Target, a bacterial RidA family protein: MSTAIKRHQPGASLSRIVEYGNLVFVAGTTADNRSASCKAQTEEILKKIDSALAAAGTDKSKILSANVWINDIREKDQMDAAWQAWVDPNNKPVRACVEAGLATPDTRVEIMVTAAK

Starting antibody Fv: VH: QVQLQQSGPRLVRPSQTLSLTCAISGDSLTKRKTKWSWIRQSPSRGLEWLGRTYLYGQWWNDYAVSVKSRITVNPDTSRNQFTLQLNSVTPEDTALYYCARTQRPSIKGEPTDGEYWGQGTLVTVSS VL: QSALTQPASVSGSPGQSITISCTGTSSDVSELNYVNWYQQHPDKAPKVLLYEVNKLASGVSSRFSGSKSGNTASLTISGLQAEDQADYHCSSEDNNRRWVFGGGTKLTVL

Structure prediction before any mutation:
């Protein structure tokens, strides 16, 4: 296996995607449409994660772990509605979902995944 | 022991700015997960939320669509108070004005930090 | 115009149970996830009775209860008493977490 690190879509402070060996790390992802509901923000995030995984040659069936940070824990069912509709039912990752202060008050959810290739 | 004490003029002429102050005792304006709102009540419209201010990394405002072009809600941390300014008032802005503190519940909301309302200020807009 | 619709008035006799409805009439408020109920006596500020649909505020009698079904939340007052005569308001949040209030319901105790 290669021990080289491959970085995709670098910005000023972070890379969106990092590959190392057979592992793919996707940066914490938030929605751009901040006026949307928690469910709709989650749907947008999951589409962005799909695209990030594809850019690294993998897909959601290979996700190993996910961290979900939610601004208001009372909205967890909204996040879960989007998640359950999207997740590969035969390849569910390990997951934590906790409440945290996010970058803006309208940022309802942030998701970070690590996947295999 | 949280108390919200309102002050400000009760008569305002049309086209002028309505200004009210809400002083907070027994709590801090900068308390986490806490929002500071203005609400008004009239016979024709009932209770109407106007806007709020709150600290979330920096100060933020949310305003009701019906007034957002005319309203400003400002915190004053040094005096532990917040203000309402409503510009270009008309007789339709005549109402009983309240300030209120609300809090997002943590786990299944112990209401010990609950919701508190000021005593109300009747503001009349007339010539 | 209020996005939450309440009946203008309801009445009941002492000892009876009454129910006041609060219906979300737009897509922005139809989920009713954060409904509060307020009691307001004449010349007084509103007092919160229930929050998050069915949770009693501190010091409020268990004669007050709340429920939700579809786009309608309900406040039920059992064992109606004379001091329950007041205005009752519901509130919720829209999709942008702005407060919205119902039009209010006048309860008369006969």
């Amino acid at each position: 296996m290669s021990t080289a690190i491959k970085r995709h879509q670098p910005g000023a402070s972070l890379s969106r995607i990092v590959e190392y060996g057979n592992l793919v790390f996707v940066a914490g992802t938030t929605a751009d449409n901040r006026s949307a509901s928690c469910k709709a923000q989650t749907e947008e995030i999951l589409k962005k994660i799909d695209s990030a995984l594809a850019a690294a040659g993998t897909d959601k069936s290979k996700i190993l772990s996910a961290n979900v940070w939610i601004n208001d824990i009372r909205e967890k069912d909204q996040m879960d509605a989007a998640w359950q509709a999207w997740v590969d039912p035969n390849n569910k990752p390990v997951r934590a979902c906790v409440e945290a202060g996010l970058a803006t008050p309208d940022t309802r959810v942030e998701i970070m995944v690590t996947a295999a290739k | 022991q949280v108390q919200l004490q309102q002050s400000g003029p009760r008569l305002v002429r049309p086209s002028q700015t309505l200004s009210l102050t809400c002083a907070i005792s027994g709590d801090s304006l900068t308390k986490r997960k806490t929002k500071w709102s203005w609400i008004r009540q009239s016979p024709s419209r009932g209770l109407e939320w106007l806007g709020r201010t709150y600290l979330y990394g920096q100060w933020w405002n949310d305003y009701a669509v019906s007034v957002k072009s005319r309203i400003t809600v400002n915190p004053d941390t040094s005096r532990n108070q917040f203000t309402l300014q409503l510009n270009s008032v008309t007789p339709e802005d005549t109402a009983l004005y309240y300030c209120a503190r609300t809090q997002r519940p943590s786990i299944k909301g112990e209401p010990t930090d609950g919701e508190y309302w000021g005593q109300g200020t009747l503001v009349t807009v007339s010539s | 115009q209020s996005a939450l619709t309440q009946p203008a008035s309801v009445s009941g006799s002492p000892g009876q149970s009454i129910t006041i409805s609060c219906t979300g009439t737009s897509s922005d408020v139809s989920e009713l996830n954060y409904v509060n109920w307020y009691q307001q006596h004449p010349d007084k500020a509103p007092k919160v009775l229930l929050y998050e649909v069915n949770k009693l505020a501190s010091g409020v009698s268990s004669r007050f209860s709340g429920s939700k079904s579809g786009n309608t939340a309900s406040l039920t007052i059992s064992g109606l008493q004379a001091e329950d005569q007041a205005d009752y308001h519901c509130s919720s949040e829209d999709n942008n977490r702005r407060w919205v209030f119902g039009g209010g319901t006048k309860l008369t105790v006969l």

The site is mostly loops: target S35–S37, the largely charged stretch N71–E75, G101–P105 and R108, joined by Q78 on a helix and E99 on a strand. Antibody residues are marked VH or VL and numbered sequentially along each chain; unmarked residues are the target's. However plausible, the structures and binding effects below are all predictions, not measurements. Each variant is compared with the parent sequence, the best design up to that point.

Q: What does VH Y54V in CDR-H2 do?

A: It is predicted to destabilize the complex. The tyrosine rests against P105, and with valine the model finds no reliable binding pose. The shorter side chain may not reach the proline.

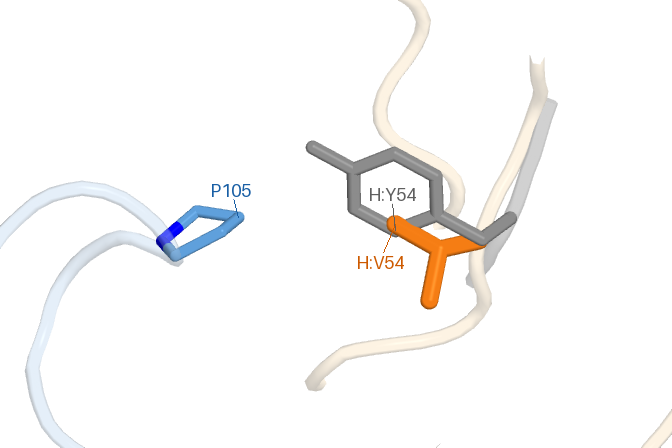
VH Y54V beside P105, with the old side chain gray, the new one orange and the target blue. In every panel, a dashed line is a polar contact in that particular model; the discussion ignores those that don't recur across predictions.

Q: How does VH S106F in CDR-H3 fare?

A: Predicted binding is about the same. Serine and phenylalanine both only graze I73, so the added bulk appears to find little use. The parent sequence stays.

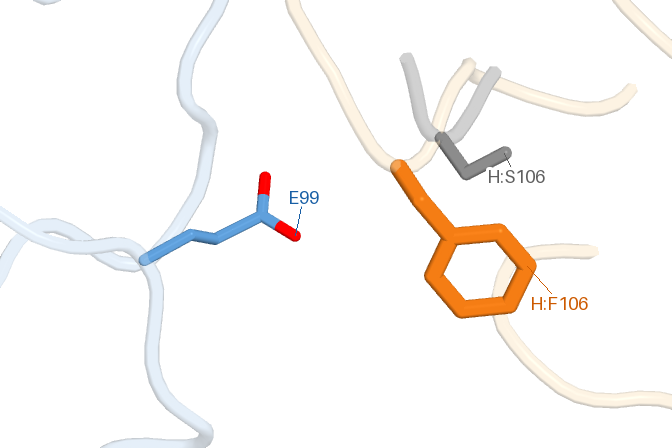
VH S106F, shown with target E99.

Q: What follows from VH Y56T in CDR-H2?

A: The variant is less likely to bind, by the model. The tyrosine hydrogen-bonds to N71 and the L102 backbone while lying against G101, L102, T104 and P105. Threonine, probably too short to span these partners, leaves the pose uncertain.

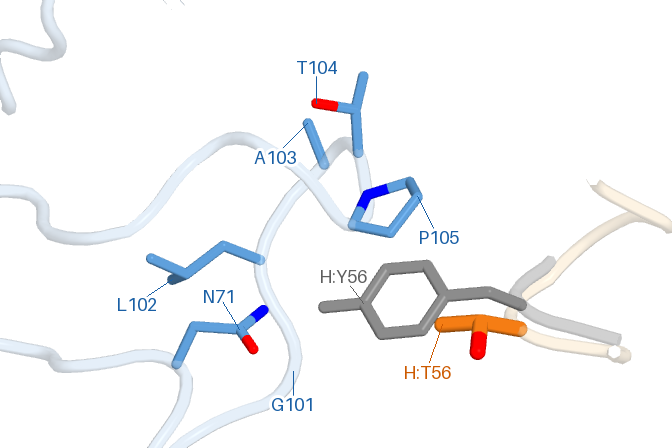
VH Y56T laid onto the parent's pose, with N71 and G101–P105.

Q: What about VH K33N + VL E31D, in CDR-H1 and CDR-L1?

A: Modelled stability is essentially unchanged, and neither mutation is kept. VH K33 gives up a salt bridge to E99, while neither acid at VL 31 has a steady partner. Elsewhere, VH R104 and VH P105 lose packing on D72 and R74, and VL E93 nears the like-charged D72. The contacts do not explain why this costs so little.

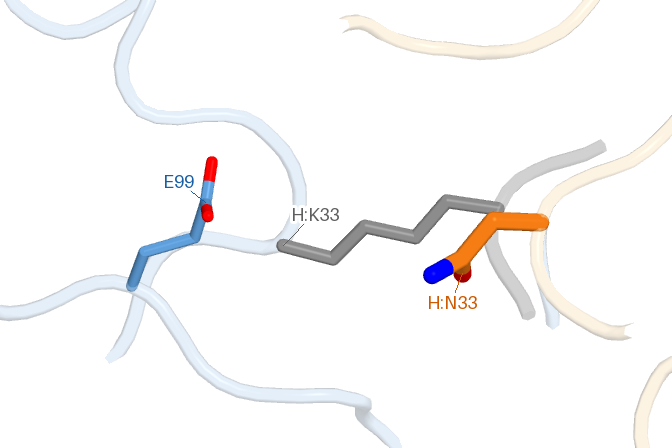
VH K33N with target E99.

Q: What is the effect of VL R97Q in CDR-L3?

A: The model predicts a less stable complex. The arginine forms a salt bridge with E75, hydrogen-bonds to N71 and leans on D72 and R108. The glutamine variant cannot be placed with confidence, suggesting that arginine's charge and reach outweigh any repulsion from R108.

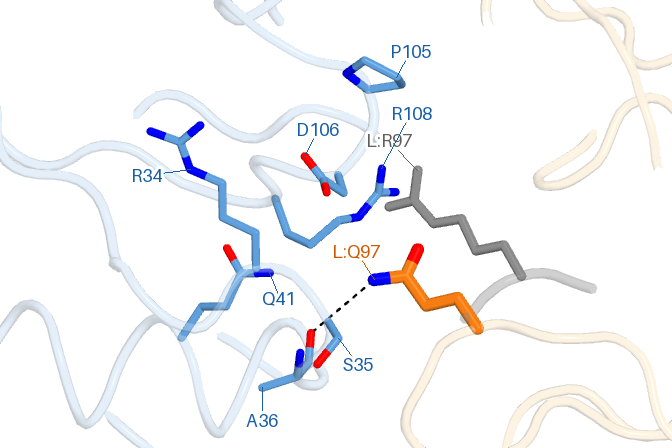
VL R97Q with target residues including S35, P105 and R108.

Q: How does VH Y56D + VL N96S compare?

A: This pair is predicted to destabilize the complex, and its pose is unresolved. Aspartate removes the ring that covers the L102 loop, whereas VL N96, in CDR-L3, only brushes S35 and R108. The VH mutation is the likelier cause, though this variant cannot separate them.

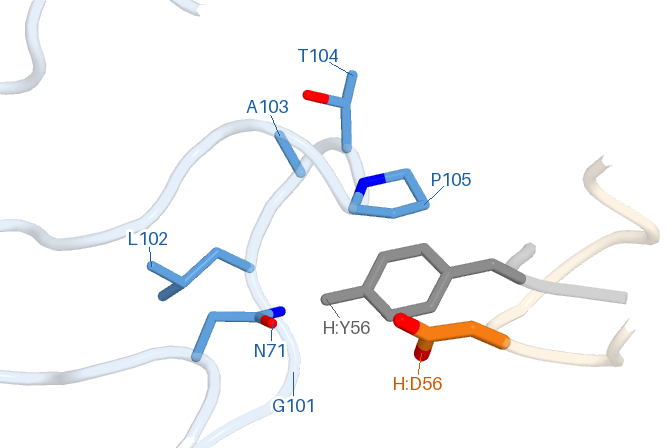
VH Y56D with N71 and G101–P105.

Q: What happens with VL Y34F in CDR-L1?

A: It is predicted to stabilize the complex and joins the parent sequence. Tyrosine lies against R74; phenylalanine lies against both R74 and E75, perhaps because the ring settles better along their aliphatic stems without its hydroxyl. VL N95 and VL N96 gain packing on S37 and S35, and VL R97 gains a hydrogen bond to the P105 backbone, while VH Y56 loses touch with G101.

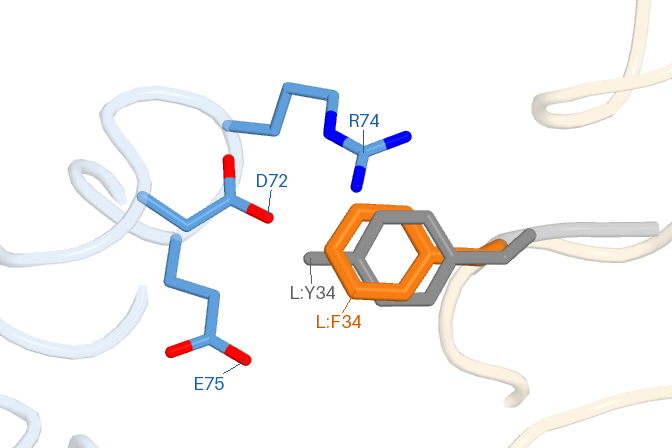
VL Y34F with D72, R74 and E75.

Q: Where does VH Y54I + VH R104N rank?

A: By the model, it is less likely to bind than the parent sequence. Isoleucine still meets P105, and VH Y56 regains G101. In CDR-H3, however, VH R104 trades salt bridges with D72 and E99 for asparagine's hydrogen bonds to D72 and R74. Lost charge pairing is a plausible cost, but either mutation could contribute.

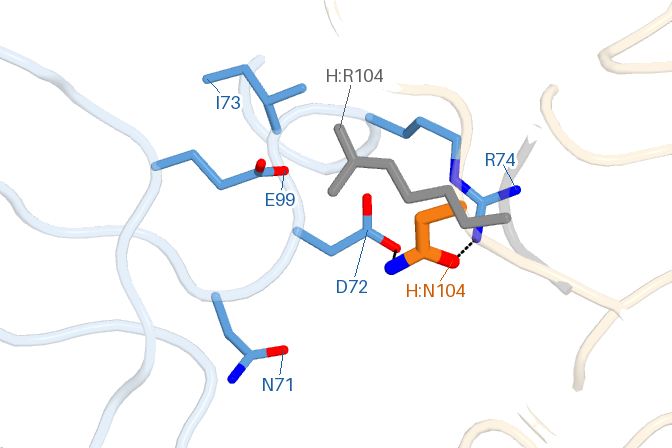
VH R104N with N71–R74 and E99.

Q: What does VH Y56R do?

A: A large destabilization is predicted, with no dependable pose. Arginine is long and can donate hydrogen bonds, but its flexible, charged chain seems a poor substitute for a flat ring against L102, T104 and P105.

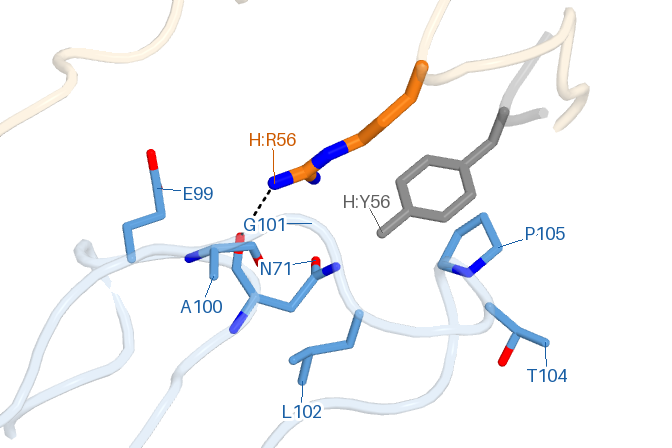
VH Y56R with target residues including N71, E99, L102 and P105.

Q: And VH Y56I + VL N96L?

A: Binding becomes far less likely, by the model, which settles on no clear arrangement. Isoleucine cannot supply the tyrosine's hydrogen bonds to N71 and L102, and leucine puts a nonpolar group where VL N96 touches S35. Their shares of the loss cannot be read from this variant.

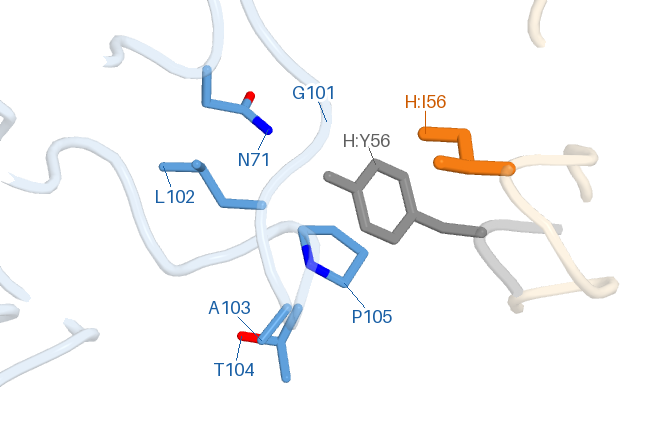
VH Y56I with N71 and G101–P105.

Q: How does VH Y56F + VL R97Y fare?

A: It is predicted to destabilize the complex greatly, and the docking is uncertain. Phenylalanine keeps the ring but lacks the hydroxyl for hydrogen bonding. Tyrosine at VL 97 cannot reproduce the salt bridge to E75. Both losses may matter, so the hydroxyl's own worth remains open.

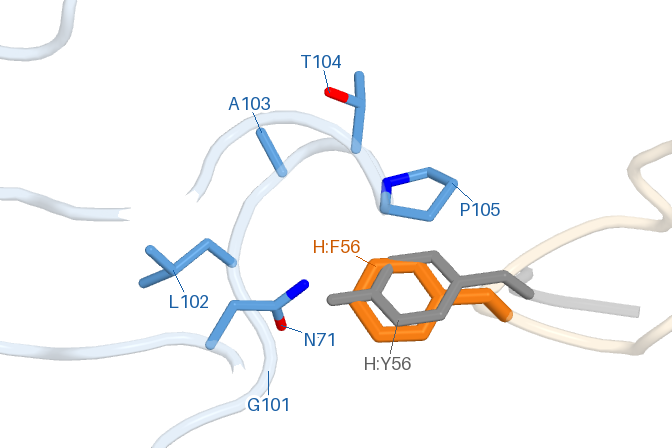
VH Y56F with N71 and G101–P105.

Q: What comes of VH Y54F + VL N96S?

A: The pair is predicted to stabilize the complex greatly, and both enter the parent sequence. Phenylalanine preserves the packing on P105. Serine replaces asparagine's packing on S35 with a hydrogen bond to its backbone, while VL R97 loses its bond to the P105 backbone. The new bond may help, but neither mutation is tested alone. In the earlier pairing, VH Y56D could have masked any benefit from serine.

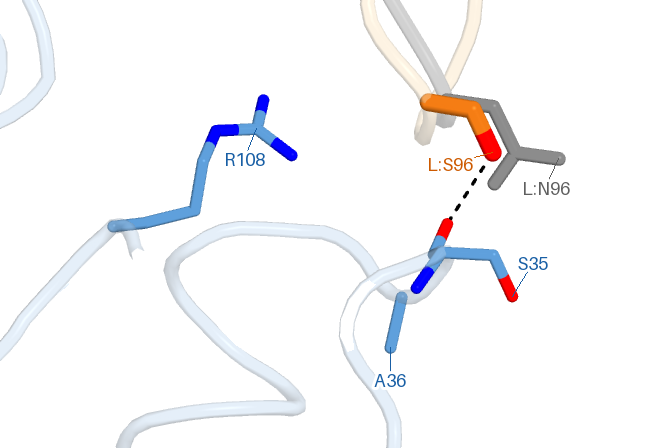
VL N96S with S35, A36 and R108.

Q: What is the effect of VL F34S + VL R97K?

A: The model makes this variant less likely to bind. Serine scarcely reaches R74, where the ring covered R74 and E75. Lysine retains arginine's salt bridge to D72 and its packing on R108, but loses the bridge to E75. Weaker engagement of this charged loop, through either mutation, probably explains the result.

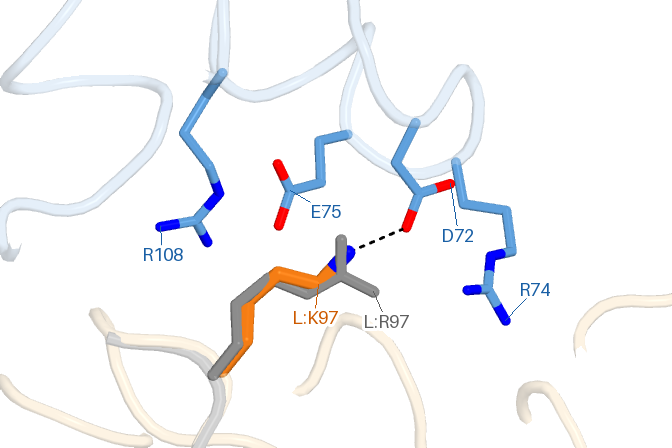
VL R97K with D72, R74, E75 and R108.

Q: What does VH Y56I do on its own?

A: The complex is predicted to be much less stable. Isoleucine touches P105 but loses the hydrogen bonds to N71 and L102 and the packing on L102 and T104. VL R97 picks up a bond to N71, apparently too little to compensate, and VL E93 approaches the like-charged E75.

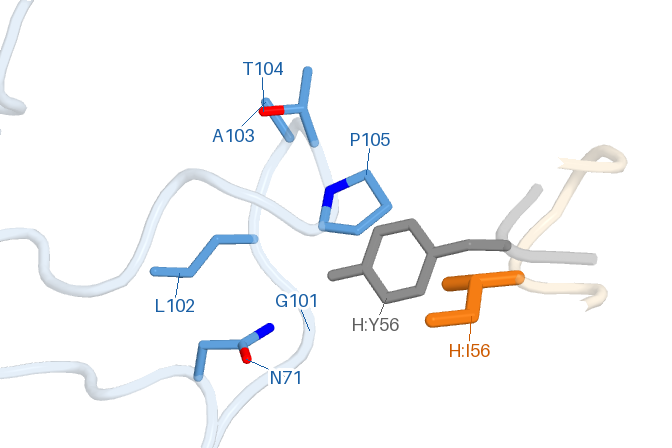
VH Y56I with N71 and G101–P105.

The best design overall carries VH Y54F + VL Y34F + VL N96S. By the model, it is far more likely to bind than the start, and its interface is confidently predicted.

Its sequence: VH: QVQLQQSGPRLVRPSQTLSLTCAISGDSLTKRKTKWSWIRQSPSRGLEWLGRTFLYGQWWNDYAVSVKSRITVNPDTSRNQFTLQLNSVTPEDTALYYCARTQRPSIKGEPTDGEYWGQGTLVTVSS VL: QSALTQPASVSGSPGQSITISCTGTSSDVSELNFVNWYQQHPDKAPKVLLYEVNKLASGVSSRFSGSKSGNTASLTISGLQAEDQADYHCSSEDNSRRWVFGGGTKLTVL

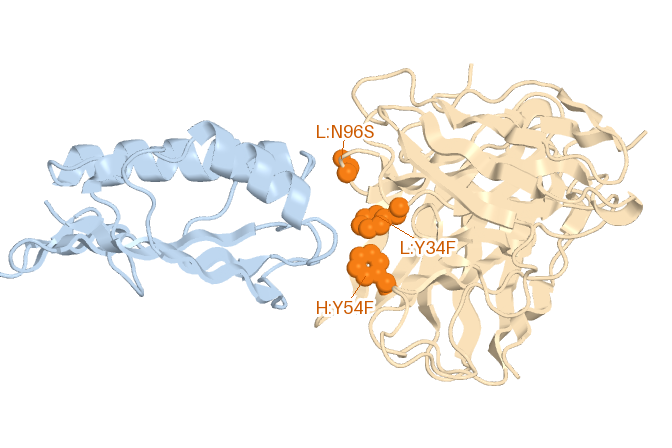
The final complex, target pale blue and antibody pale orange, with side chains that differ from the start as orange spheres.

Against this target, the predictions favor aromatic residues around the L102–P105 loop: VH F54, VH W60 and especially VH Y56, which combines ring packing with hydrogen bonds to N71 and the L102 backbone. At the charged patch, they favor arginines at VH 104 and VL 97 to pair with D72, E75 and E99, and phenylalanine at VL 34 against R74 and E75. VL E52 adds a salt bridge to R74, and VL N33 a hydrogen bond to Q78. Small polar residues, VL N95 and VL S96, suit the edge at S35–S37, although serine's gain is seen only alongside VH F54.

The predictions argue against replacing VH Y56, putting a branched aliphatic residue at VH 54, or removing the charge at VL 97. Paired mutations also caution against neutralizing VH R104 or shrinking VL F34.